# Mutating an antibody Fv against an MmcQ-like protein

The target is an MmcQ-like protein from Bacteroidota: MNIETFRGFCLTLPHTTEDMPFGEDFLVFRIANRIFALINLNRVPMSVSLKCEPERAIELREQYPDKIVAGYHLNKKHWNTVFLESLPEALIKEMVQHSYEQVLAKVPKKEREALGV

The starting antibody Fv: VH: QVQLVESGGGVVRPGRSLRLSCAASGFTFSSYKMNWVRQAPGKGLEWVAYINPDGSLKYYRDSVKGRFTISRDDSKNTLYLQMNSLRTEDTAVYYCAREIEFSLDGGADYDIIDVWGLGTTVTVSS VL: DIVMTQSPLSLSVTPGEPASISCRSSQSLVDSDGYSSLDWYLQKPGHSPQLLIYLASKRFSGVPDRFSGSGSGTEYTLKISRVEAEDVGVYYCMQNYLFPLTFGQGTKLEIK

Backbone model:
Amino acid sequence: MNIETFRGFCLTLPHTTEDMPFGEDFLVFRIANRIFALINLNRVPMSVSLKCEPERAIELREQYPDKIVAGYHLNKKHWNTVFLESLPEALIKEMVQHSYEQVLAKVPKKEREALGV
Amino acid sequence: QVQLVESGGGVVRPGRSLRLSCAASGFTFSSYKMNWVRQAPGKGLEWVAYINPDGSLKYYRDSVKGRFTISRDDSKNTLYLQMNSLRTEDTAVYYCAREIEFSLDGGADYDIIDVWGLGTTVTVSS
Amino acid sequence: DIVMTQSPLSLSVTPGEPASISCRSSQSLVDSDGYSSLDWYLQKPGHSPQLLIYLASKRFSGVPDRFSGSGSGTEYTLKISRVEAEDVGVYYCMQNYLFPLTFGQGTKLEIK
């Protein structure tokens, strides 16, 4: 999966915004002002950071040890760094959706209801 | 140390406009959710509007929707309420209020309004 | 909209005696983790509101321990164990569960 396809998929998720809060090095995707995906634009191979339930994060790292690793910018318990090359596109999309849902679940009730999600 | 100071209130006739300002100090304004709450003379508190930190989410009570616009300028640490097509029932003291978000045990986060400004008075009368 | 109903609307208390204020919501304010988005405010005469109790029972920083909150679901209570002269003002419950945020009508507390 390339960066353009990844970005396009993130933007299909309801109420998603994107911005570059760290200059030109990182592109982030947000729901209700909370980051659910972060792209490191200067890394080769290209990597993304995604939030994950802690038990599932460990299972994914064990199943794909060189392609899914602990997040280095964020809480390692809840965040994985994912190398997009050589992973199935369907798996990457599932991990993005899971990250979005994990972040959305932390949003206060009134905001979730007002967003219709 | 945390302080909110409203200004821009006054006496106006129905149908006119006012812009309220709220100057924030003592905290990182750009990181906080903000509200306007009003109180008519001799009456209770009434929530008016909400804005999230990046301004991407704004909500209004039904009676002001389409007439009032909440906004923020983080470079000036200032919250605004643009009030158009004012009505006599909009007569009130207007407070700006800071909302903090915090986490408890692993579930959703919660909001509370912890700091209120001093208020500015709006009187809409013929 | 969630309707918040306070009782009583006025209360006259002898100094040193307890006071109790009730707040009922038209629907539950409890989230899936068991916390209630119900807060209590005091507005002293000539002042802006100040937070006393949040999440139904948690005392805000600097609030005297004679103030306590309880309740869940749709029924909430603020108690003052021994009323002091500085407690005079109007007490409001507020729900912060759903937009629009809504307040009770207020309970005016006076010293007898």
């Amino acid at each position: 999966m390339n960066i353009e396809t990844f970005r396009g998929f993130c933007l299909t998720l309801p109420h998603t915004t994107e911005d570059m809060p760290f200059g030109e090095d990182f592109l982030v995707f947000r729901i209700a002002n909370r980051i659910f995906a972060l792209i490191n634009l200067n890394r080769v191979p290209m990597s993304v950071s995604l939030k994950c339930e802690p038990e599932r994060a460990i299972e994914l790292r064990e199943q794909y040890p060189d392609k899914i690793v602990a997040g280095y910018h964020l809480n390692k318990k809840h965040w994985n760094t994912v190398f997009l090359e050589s992973l199935p596109e369907a798996l990457i999309k599932e991990m993005v959706q899971h990250s979005y849902e994990q972040v959305l679940a932390k949003v206060p009730k009134k905001e979730r209801e007002a967003l219709g999600v | 140390q945390v302080q909110l100071v409203e200004s821009g209130g006054g006496v106006v006739r129905p149908g006119r406009s006012l812009r309220l300002s709220c100057a924030a100090s003592g905290f990182t304004f750009s990181s906080y959710k903000m509200n306007w709450v009003r109180q008519a003379p001799g009456k209770g508190l009434e929530w008016v509007a909400y804005i999230n930190p990046d301004g991407s989410l704004k909500y209004y009570r039904d009676s002001v929707k389409g007439r009032f616009t909440i906004s923020r300028d983080d470079s000036k640490n200032t919250l605004y309420l643009q009030m158009n097509s004012l009505r006599t029932e909009d007569t009130a003291v207007y407070y700006c209020a800071r909302e903090i978000e915090f986490s408890l045990d692993g579930g959703a986060d919660y909001d509370i309004i912890d700091v209120w400004g001093l208020g500015t008075t709006v009187t809409v009368s013929s | 909209d969630i309707v918040m109903t306070q009782s009583p609307l006025s209360l006259s208390v002898t100094p040193g005696e307890p006071a109790s204020i009730s707040c009922r919501s038209s629907q539950s304010l409890v989230d899936s983790d068991g916390y209630s988005s119900l807060d209590w405010y005091l507005q002293k005469p000539g002042h802006s509101p100040q937070l006393l109790i949040y999440l139904a029972s948690k005392r805000f920083s600097g609030v005297p321990d004679r103030f306590s909150g309880s309740g869940s679901g749709t029924e909430y209570t603020l108690k003052i164990s021994r009323v002091e002269a500085e407690d005079v003002g109007v007490y409001y419950c507020m729900q912060n569960y759903l937009f629009p945020l809504t307040f009770g009508q207020g309970t005016k507390l006076e010293i007898k």

The site centres on the target's lysine-rich, largely helical stretch from Lys106 to Leu115, together with Ala32, Asn33 and Arg34. Antibody residues are labelled heavy or light and numbered sequentially along each chain. All structures and outcomes here are computed rather than measured, so they may be mistaken.

## Heavy K33V + light L101A

Q: Heavy Lys33 in CDR-H1 forms a salt bridge with target Glu111, and light Leu101 in CDR-L3 rests against target Lys110. What do smaller, nonpolar side chains do?

A: The predicted effect is strongly negative. No reliable pose emerges, so lost charge pairing and packing are only plausible explanations. The starting design stays.

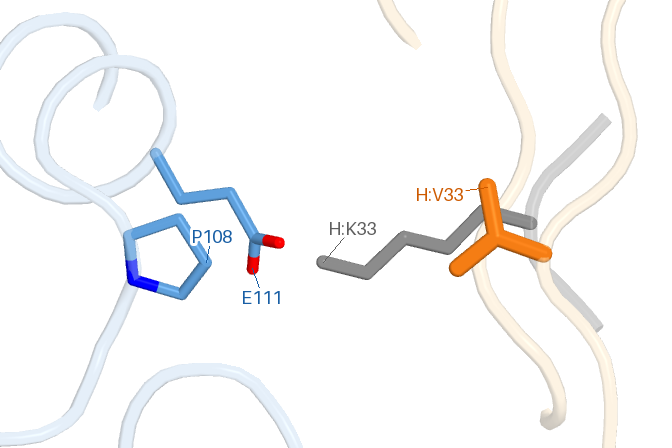
Heavy K33V near target Pro108 and Glu111, with the old side chain gray, the new one orange and target residues blue. Dashes in these pictures mark polar contacts in a single prediction; the text follows the consensus of the predictions, so the two can differ.

## Heavy Y59F + light Y97D

Q: Heavy Tyr59 in CDR-H2 touches target Ala114. Light Tyr97 in CDR-L3 lies against target Lys109 and shares a backbone hydrogen bond with target Lys110. How do phenylalanine and aspartate compare?

A: The variant ranks better and becomes the best design so far. Those contacts persist, and light Asp97 adds a salt bridge to target Lys109. Heavy Leu57 gains contact with target Glu111, while light Asp31 loses its bridge to target Arg112. The new charge pair may help, but neither mutation is tested alone.

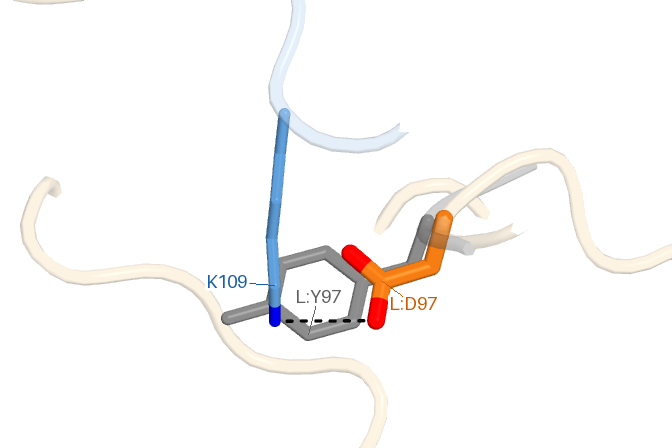
Light Y97D beside target Lys109.

## Heavy D54N

Q: Heavy Asp54 in CDR-H2 sits against target Asn33. What happens when its acid becomes an amide?

A: The modelled interaction gets stronger, and the mutation is kept. Heavy Asn54 retains the contact and adds a hydrogen bond to target Asn33, probably because an amide can donate hydrogen bonds as well as accept them.

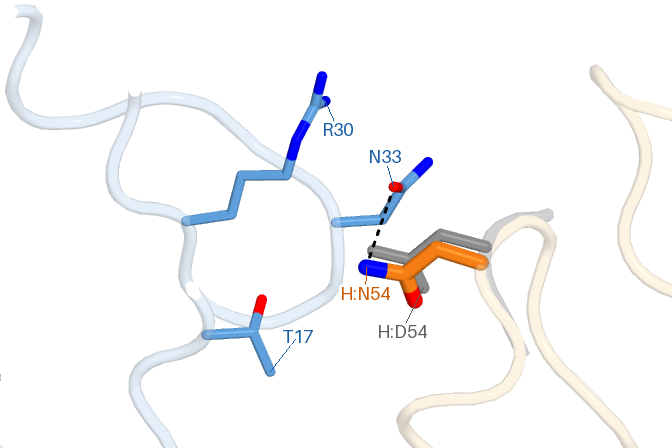
Heavy D54N with target Thr17, Arg30 and Asn33.

## Heavy N54S + light N96R

Q: Heavy Asn54 hydrogen-bonds to target Asn33, and light Asn96 in CDR-L3 to target Lys110. What follows from serine and arginine here?

A: This variant ranks far worse and is dropped. Its placement on the target is uncertain. Serine may be too short to reach its partner, and arginine could crowd and repel target Lys110.

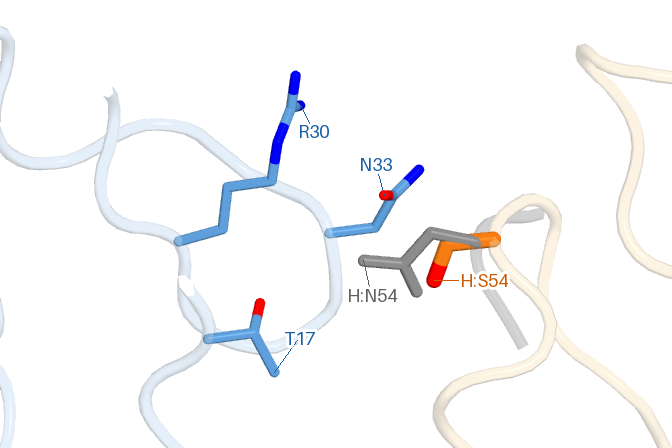
Heavy N54S with target Thr17, Arg30 and Asn33.

## Heavy S103Y + heavy D111L

Q: In CDR-H3, heavy Ser103 grazes target Lys106. Heavy Asp111 touches target Pro108 and pairs with Lys110, but lies near the target's similarly charged Glu111. How do more hydrophobic residues fare?

A: They are predicted to be strongly deleterious and are not kept. Heavy Tyr103 rests on target Lys106, and heavy Leu111 on target Pro108 and Lys110. The added packing probably cannot make up for depriving target Lys110 of a polar partner.

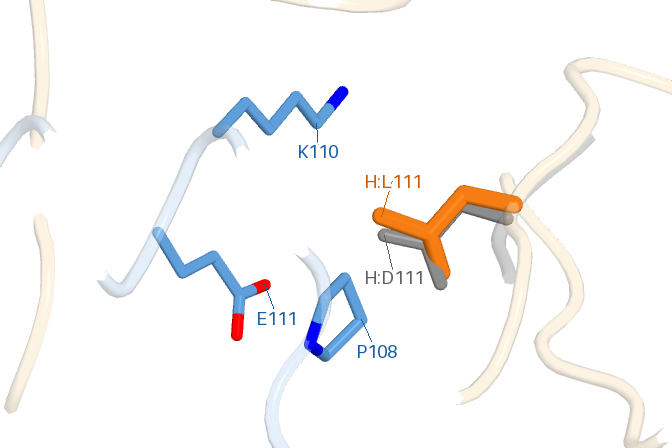
Heavy D111L with target Pro108, Lys110 and Glu111.

## Heavy E101Y + heavy D109Y + light L98Y

Q: In CDR-H3, heavy Glu101 and Asp109 both form salt bridges with target Arg34, and the aspartate also pairs with target Lys106. Light Leu98 in CDR-L3 touches target Lys109 and Glu113. What do three tyrosines do?

A: The variant is far inferior by the score and is set aside. No dependable pose is available, but removing two acids from a basic patch is a likely cost.

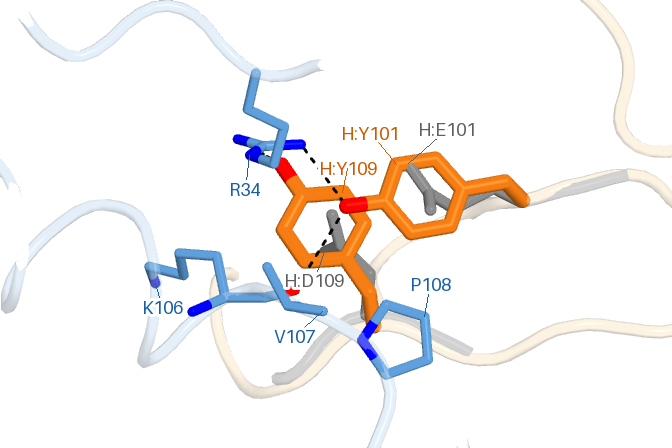
Heavy E101Y + heavy D109Y with target Arg34, Lys106, Val107 and Pro108.

## Heavy N54D + heavy F59Y + heavy D111N

Q: Two mutations restore the starting residues facing target Asn33 and Ala114. The third neutralises heavy Asp111, a salt-bridge partner of target Lys110. What is the net effect?

A: The modelled interaction gets much weaker, so the best design so far stands. Heavy Asn111 only skims target Pro108, Lys110 and Glu111, and heavy Asp54 makes no hydrogen bond to target Asn33. Both polar losses may contribute.

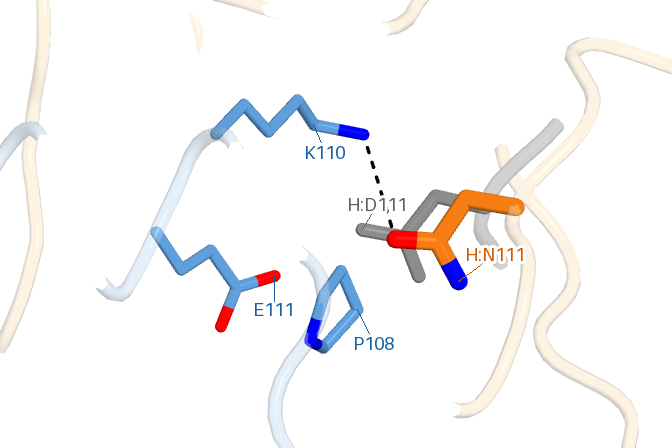
Heavy D111N with target Pro108, Lys110 and Glu111.

## Heavy E101H + heavy D109Y

Q: Heavy Glu101 pairs with target Arg34, and heavy Asp109 with target Arg34 and Lys106. What happens with rings in their place?

A: The predicted effect is strongly negative, and neither mutation is kept. Heavy His101 hydrogen-bonds to target Arg34, and heavy Tyr109 lies against target Arg34 and Lys106. The salt bridges disappear, as do backbone hydrogen bonds to target Lys106. This patch seems to favor opposite charge over bulk.

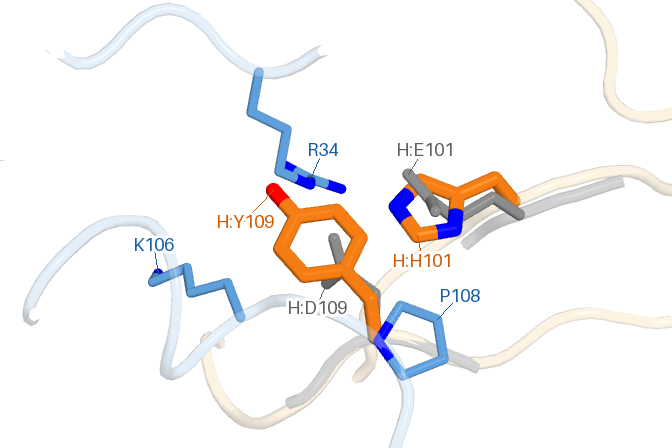
Heavy E101H + heavy D109Y with target Arg34, Lys106 and Pro108.

## Heavy D109M + light F99E

Q: Heavy Asp109 bridges target Arg34 and Lys106, while light Phe99 in CDR-L3 lies against target Lys110 and Glu111. What if one position loses an acid and the other gains one?

A: The variant ranks far worse and is discarded. Its pose is too uncertain to read. Methionine cannot form salt bridges, and the new glutamate may repel target Glu111.

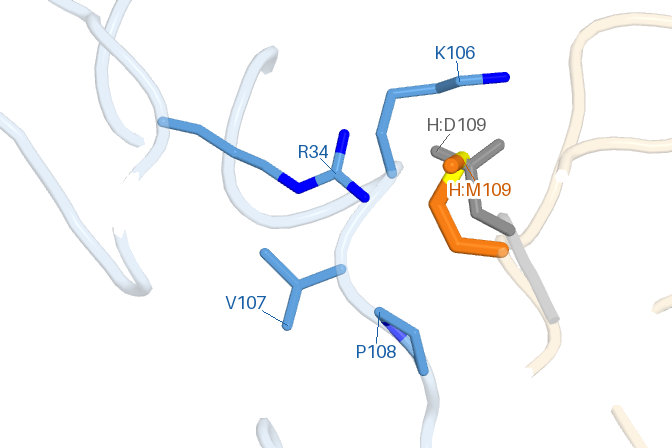
Heavy D109M, laid onto the earlier design's pose, with target Arg34, Lys106, Val107 and Pro108.

## Heavy K58I + heavy A108R + heavy D111T

Q: Heavy Lys58 in CDR-H2 has no consistent target contact, heavy Ala108 in CDR-H3 brushes the target around Lys106, and heavy Asp111 pairs with target Lys110 close to Glu111. How do isoleucine, arginine and threonine compare?

A: Together they are predicted to be beneficial, and all are carried forward. Heavy Ile58 still has no regular partner, and heavy Arg108 leans on target Lys109. Heavy Thr111 touches target Pro108 and hydrogen-bonds to Lys110, although light Asn96 and Leu101 stop packing against that lysine. Threonine plausibly preserves a polar contact while removing one charge near target Glu111, but its share of the gain is not isolated.

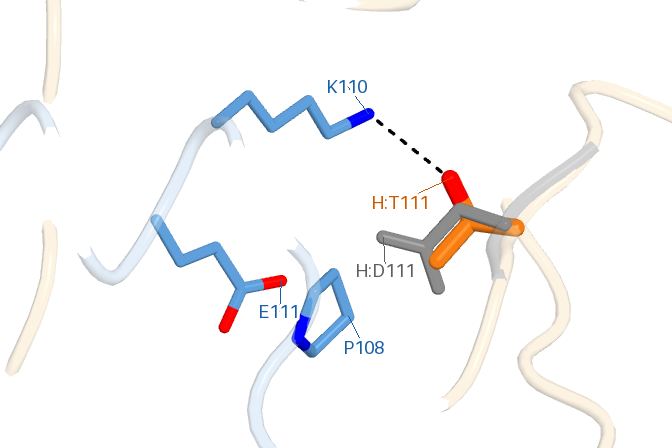
Heavy D111T with target Pro108, Lys110 and Glu111.

## Heavy E99W

Q: Heavy Glu99 in CDR-H3 forms a salt bridge with target Lys110 and now also lies near target Glu111. What does tryptophan do here?

A: It ranks worse, so glutamate stays. Heavy Trp99 presses against target Lys110 without pairing with its charge, and light Asp97 loses its backbone hydrogen bond to that lysine. The bridge appears to outweigh the nearby repulsion.

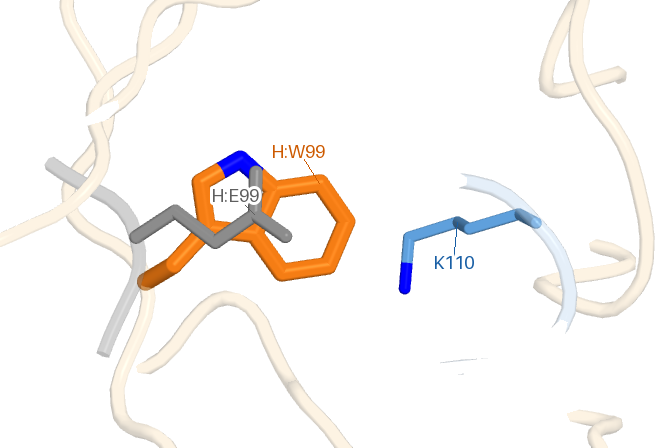
Heavy E99W beside target Lys110.

## Heavy F59A + heavy G107Q + heavy D109Y

Q: Heavy Phe59 touches target Ala114, the backbone of heavy Gly107 in CDR-H3 hydrogen-bonds to target Lys106, and heavy Asp109 pairs with target Arg34 and Lys106. What comes of replacing all three?

A: The modelled interaction gets weaker, and the variant is dropped. Heavy Ala59 loses steady contact, and heavy Gln107 only grazes target Lys106. Heavy Tyr109 keeps its backbone bond but trades salt bridges for packing. Any of these losses could matter.

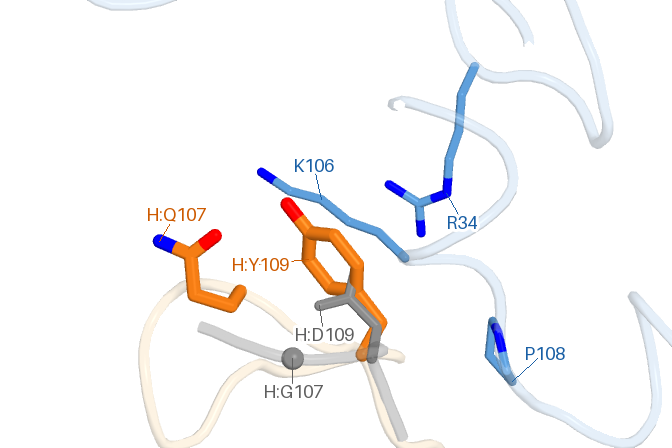
Heavy G107Q + heavy D109Y with target Arg34, Lys106 and Pro108.

## Heavy F59Y + heavy E101I + heavy G107K

Q: Heavy Phe59 meets target Ala114, heavy Glu101 pairs with target Arg34, and heavy Gly107 bonds through its backbone to target Lys106. How do tyrosine, isoleucine and lysine fare?

A: The combination is inferior by the score and is not kept. Heavy Tyr59 and Lys107 preserve the old contacts, while heavy Ile101 rests on target Pro108. The missing bridge to target Arg34 is a likely cost, and adding lysine beside a basic patch may be another.

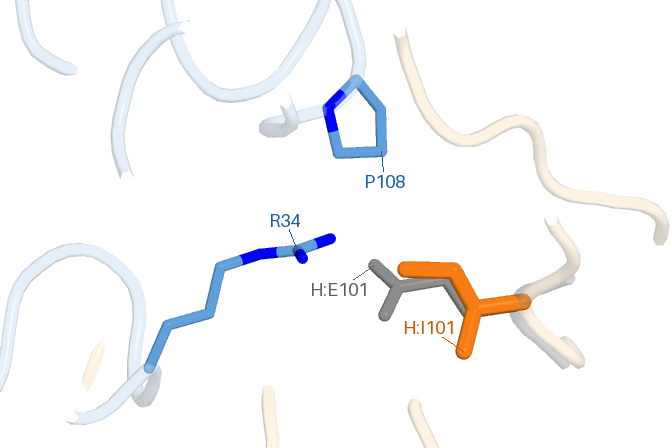
Heavy E101I with target Arg34 and Pro108.

## Light D31Y

Q: Light Asp31 in CDR-L1 now makes only glancing contact with target Lys109. What does a larger, aromatic residue do?

A: The mutation is predicted to be deleterious, so aspartate remains. Light Tyr31 settles against target Lys109, so the contacts do not explain the result. Longer-range attraction between the acid and this basic surface may matter.

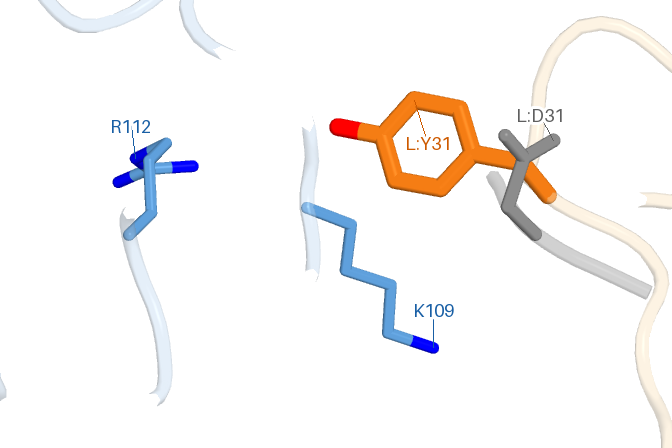
Light D31Y with target Lys109 and Arg112.

## Heavy K33D + light L98H

Q: Heavy Lys33 pairs with target Glu111, and light Leu98 touches target Lys109 and Glu113. What follows from a charge reversal and a polar ring?

A: The predicted effect is negative, and both are set aside. Light His98 hydrogen-bonds to target Glu113 but no longer rests on Lys109. Heavy Asp33 faces target Glu111 with the same charge, probably turning attraction into repulsion.

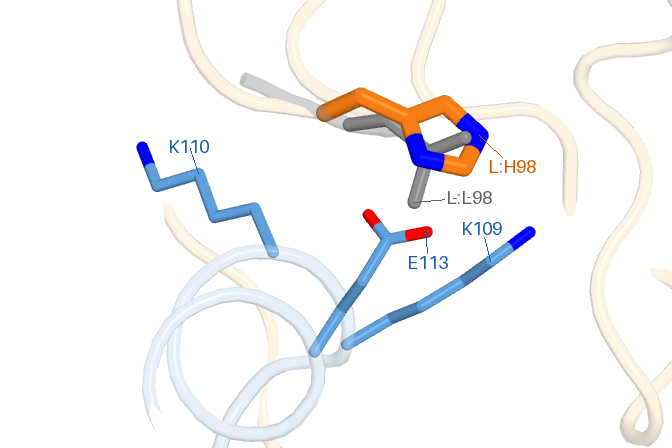
Light L98H with target Lys109, Lys110 and Glu113.

## Heavy E99Y

Q: Heavy Glu99 pairs with target Lys110 near target Glu111. How does tyrosine compare?

A: The variant ranks worse and is dropped. Like tryptophan, heavy Tyr99 replaces the salt bridge with packing, and light Asp97 loses its backbone bond to target Lys110. Both single mutations suggest a preference for an acid, although ring bulk could also be responsible.

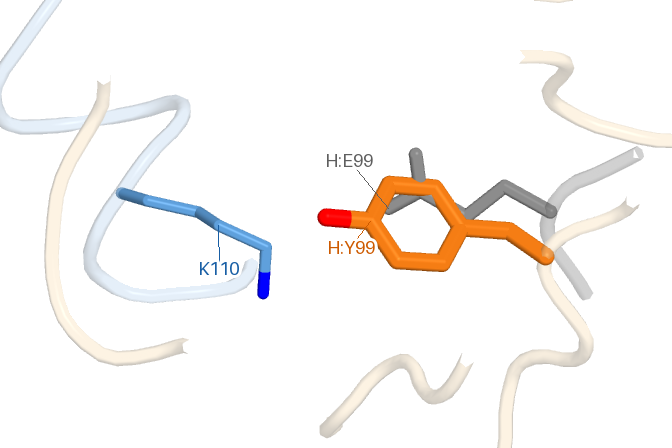
Heavy E99Y beside target Lys110.

## Heavy D54N + K58I + Y59F + A108R + D111T + light Y97D

The best design overall ranks far better than the start and has a confidently predicted interface: VH: QVQLVESGGGVVRPGRSLRLSCAASGFTFSSYKMNWVRQAPGKGLEWVAYINPNGSLIFYRDSVKGRFTISRDDSKNTLYLQMNSLRTEDTAVYYCAREIEFSLDGGRDYTIIDVWGLGTTVTVSS VL: DIVMTQSPLSLSVTPGEPASISCRSSQSLVDSDGYSSLDWYLQKPGHSPQLLIYLASKRFSGVPDRFSGSGSGTEYTLKISRVEAEDVGVYYCMQNDLFPLTFGQGTKLEIK

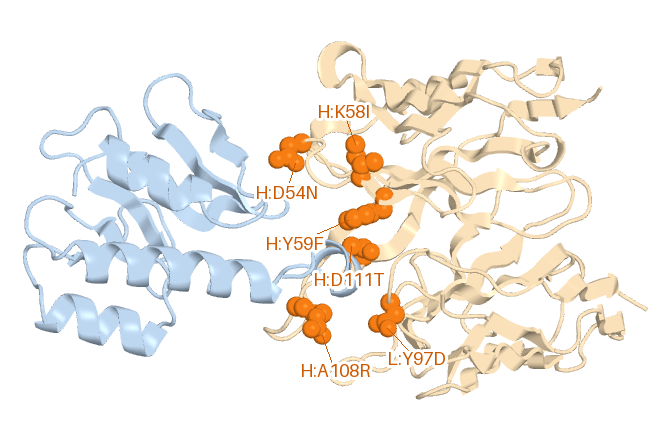
The whole final complex, with the target pale blue, the binder pale orange and side chains that differ from the start as orange spheres.

## What this target wants from a binder

The predictions favor acids facing the target's basic residues: heavy Glu99 at target Lys110, light Asp97 at target Lys109, heavy Glu101 at target Arg34, and heavy Asp109 at target Arg34 and Lys106. Of these, only heavy Glu99 is tested alone. Light Asp31 is also preferred to tyrosine, despite little direct contact. Target Glu111 takes a positive partner in heavy Lys33, plus a hydrogen bond from heavy Tyr50.

Small polar side chains suit other positions, with heavy Asn54 bonding to target Asn33, and heavy Thr111 and light Asn96 to target Lys110. Heavy Leu57 and Phe59 cover the target's nonpolar Ala32, Ala114 and Leu115, while light Leu98 and Phe99 lie along its helix.

The predictions argue against trading salt bridges for aromatic or aliphatic bulk, placing an acid at heavy position 33, or disturbing the backbone hydrogen bonds to target Lys106 and Lys110. The only favorable variant that removes a bridging acid, heavy Asp111, keeps a hydrogen bond in its place.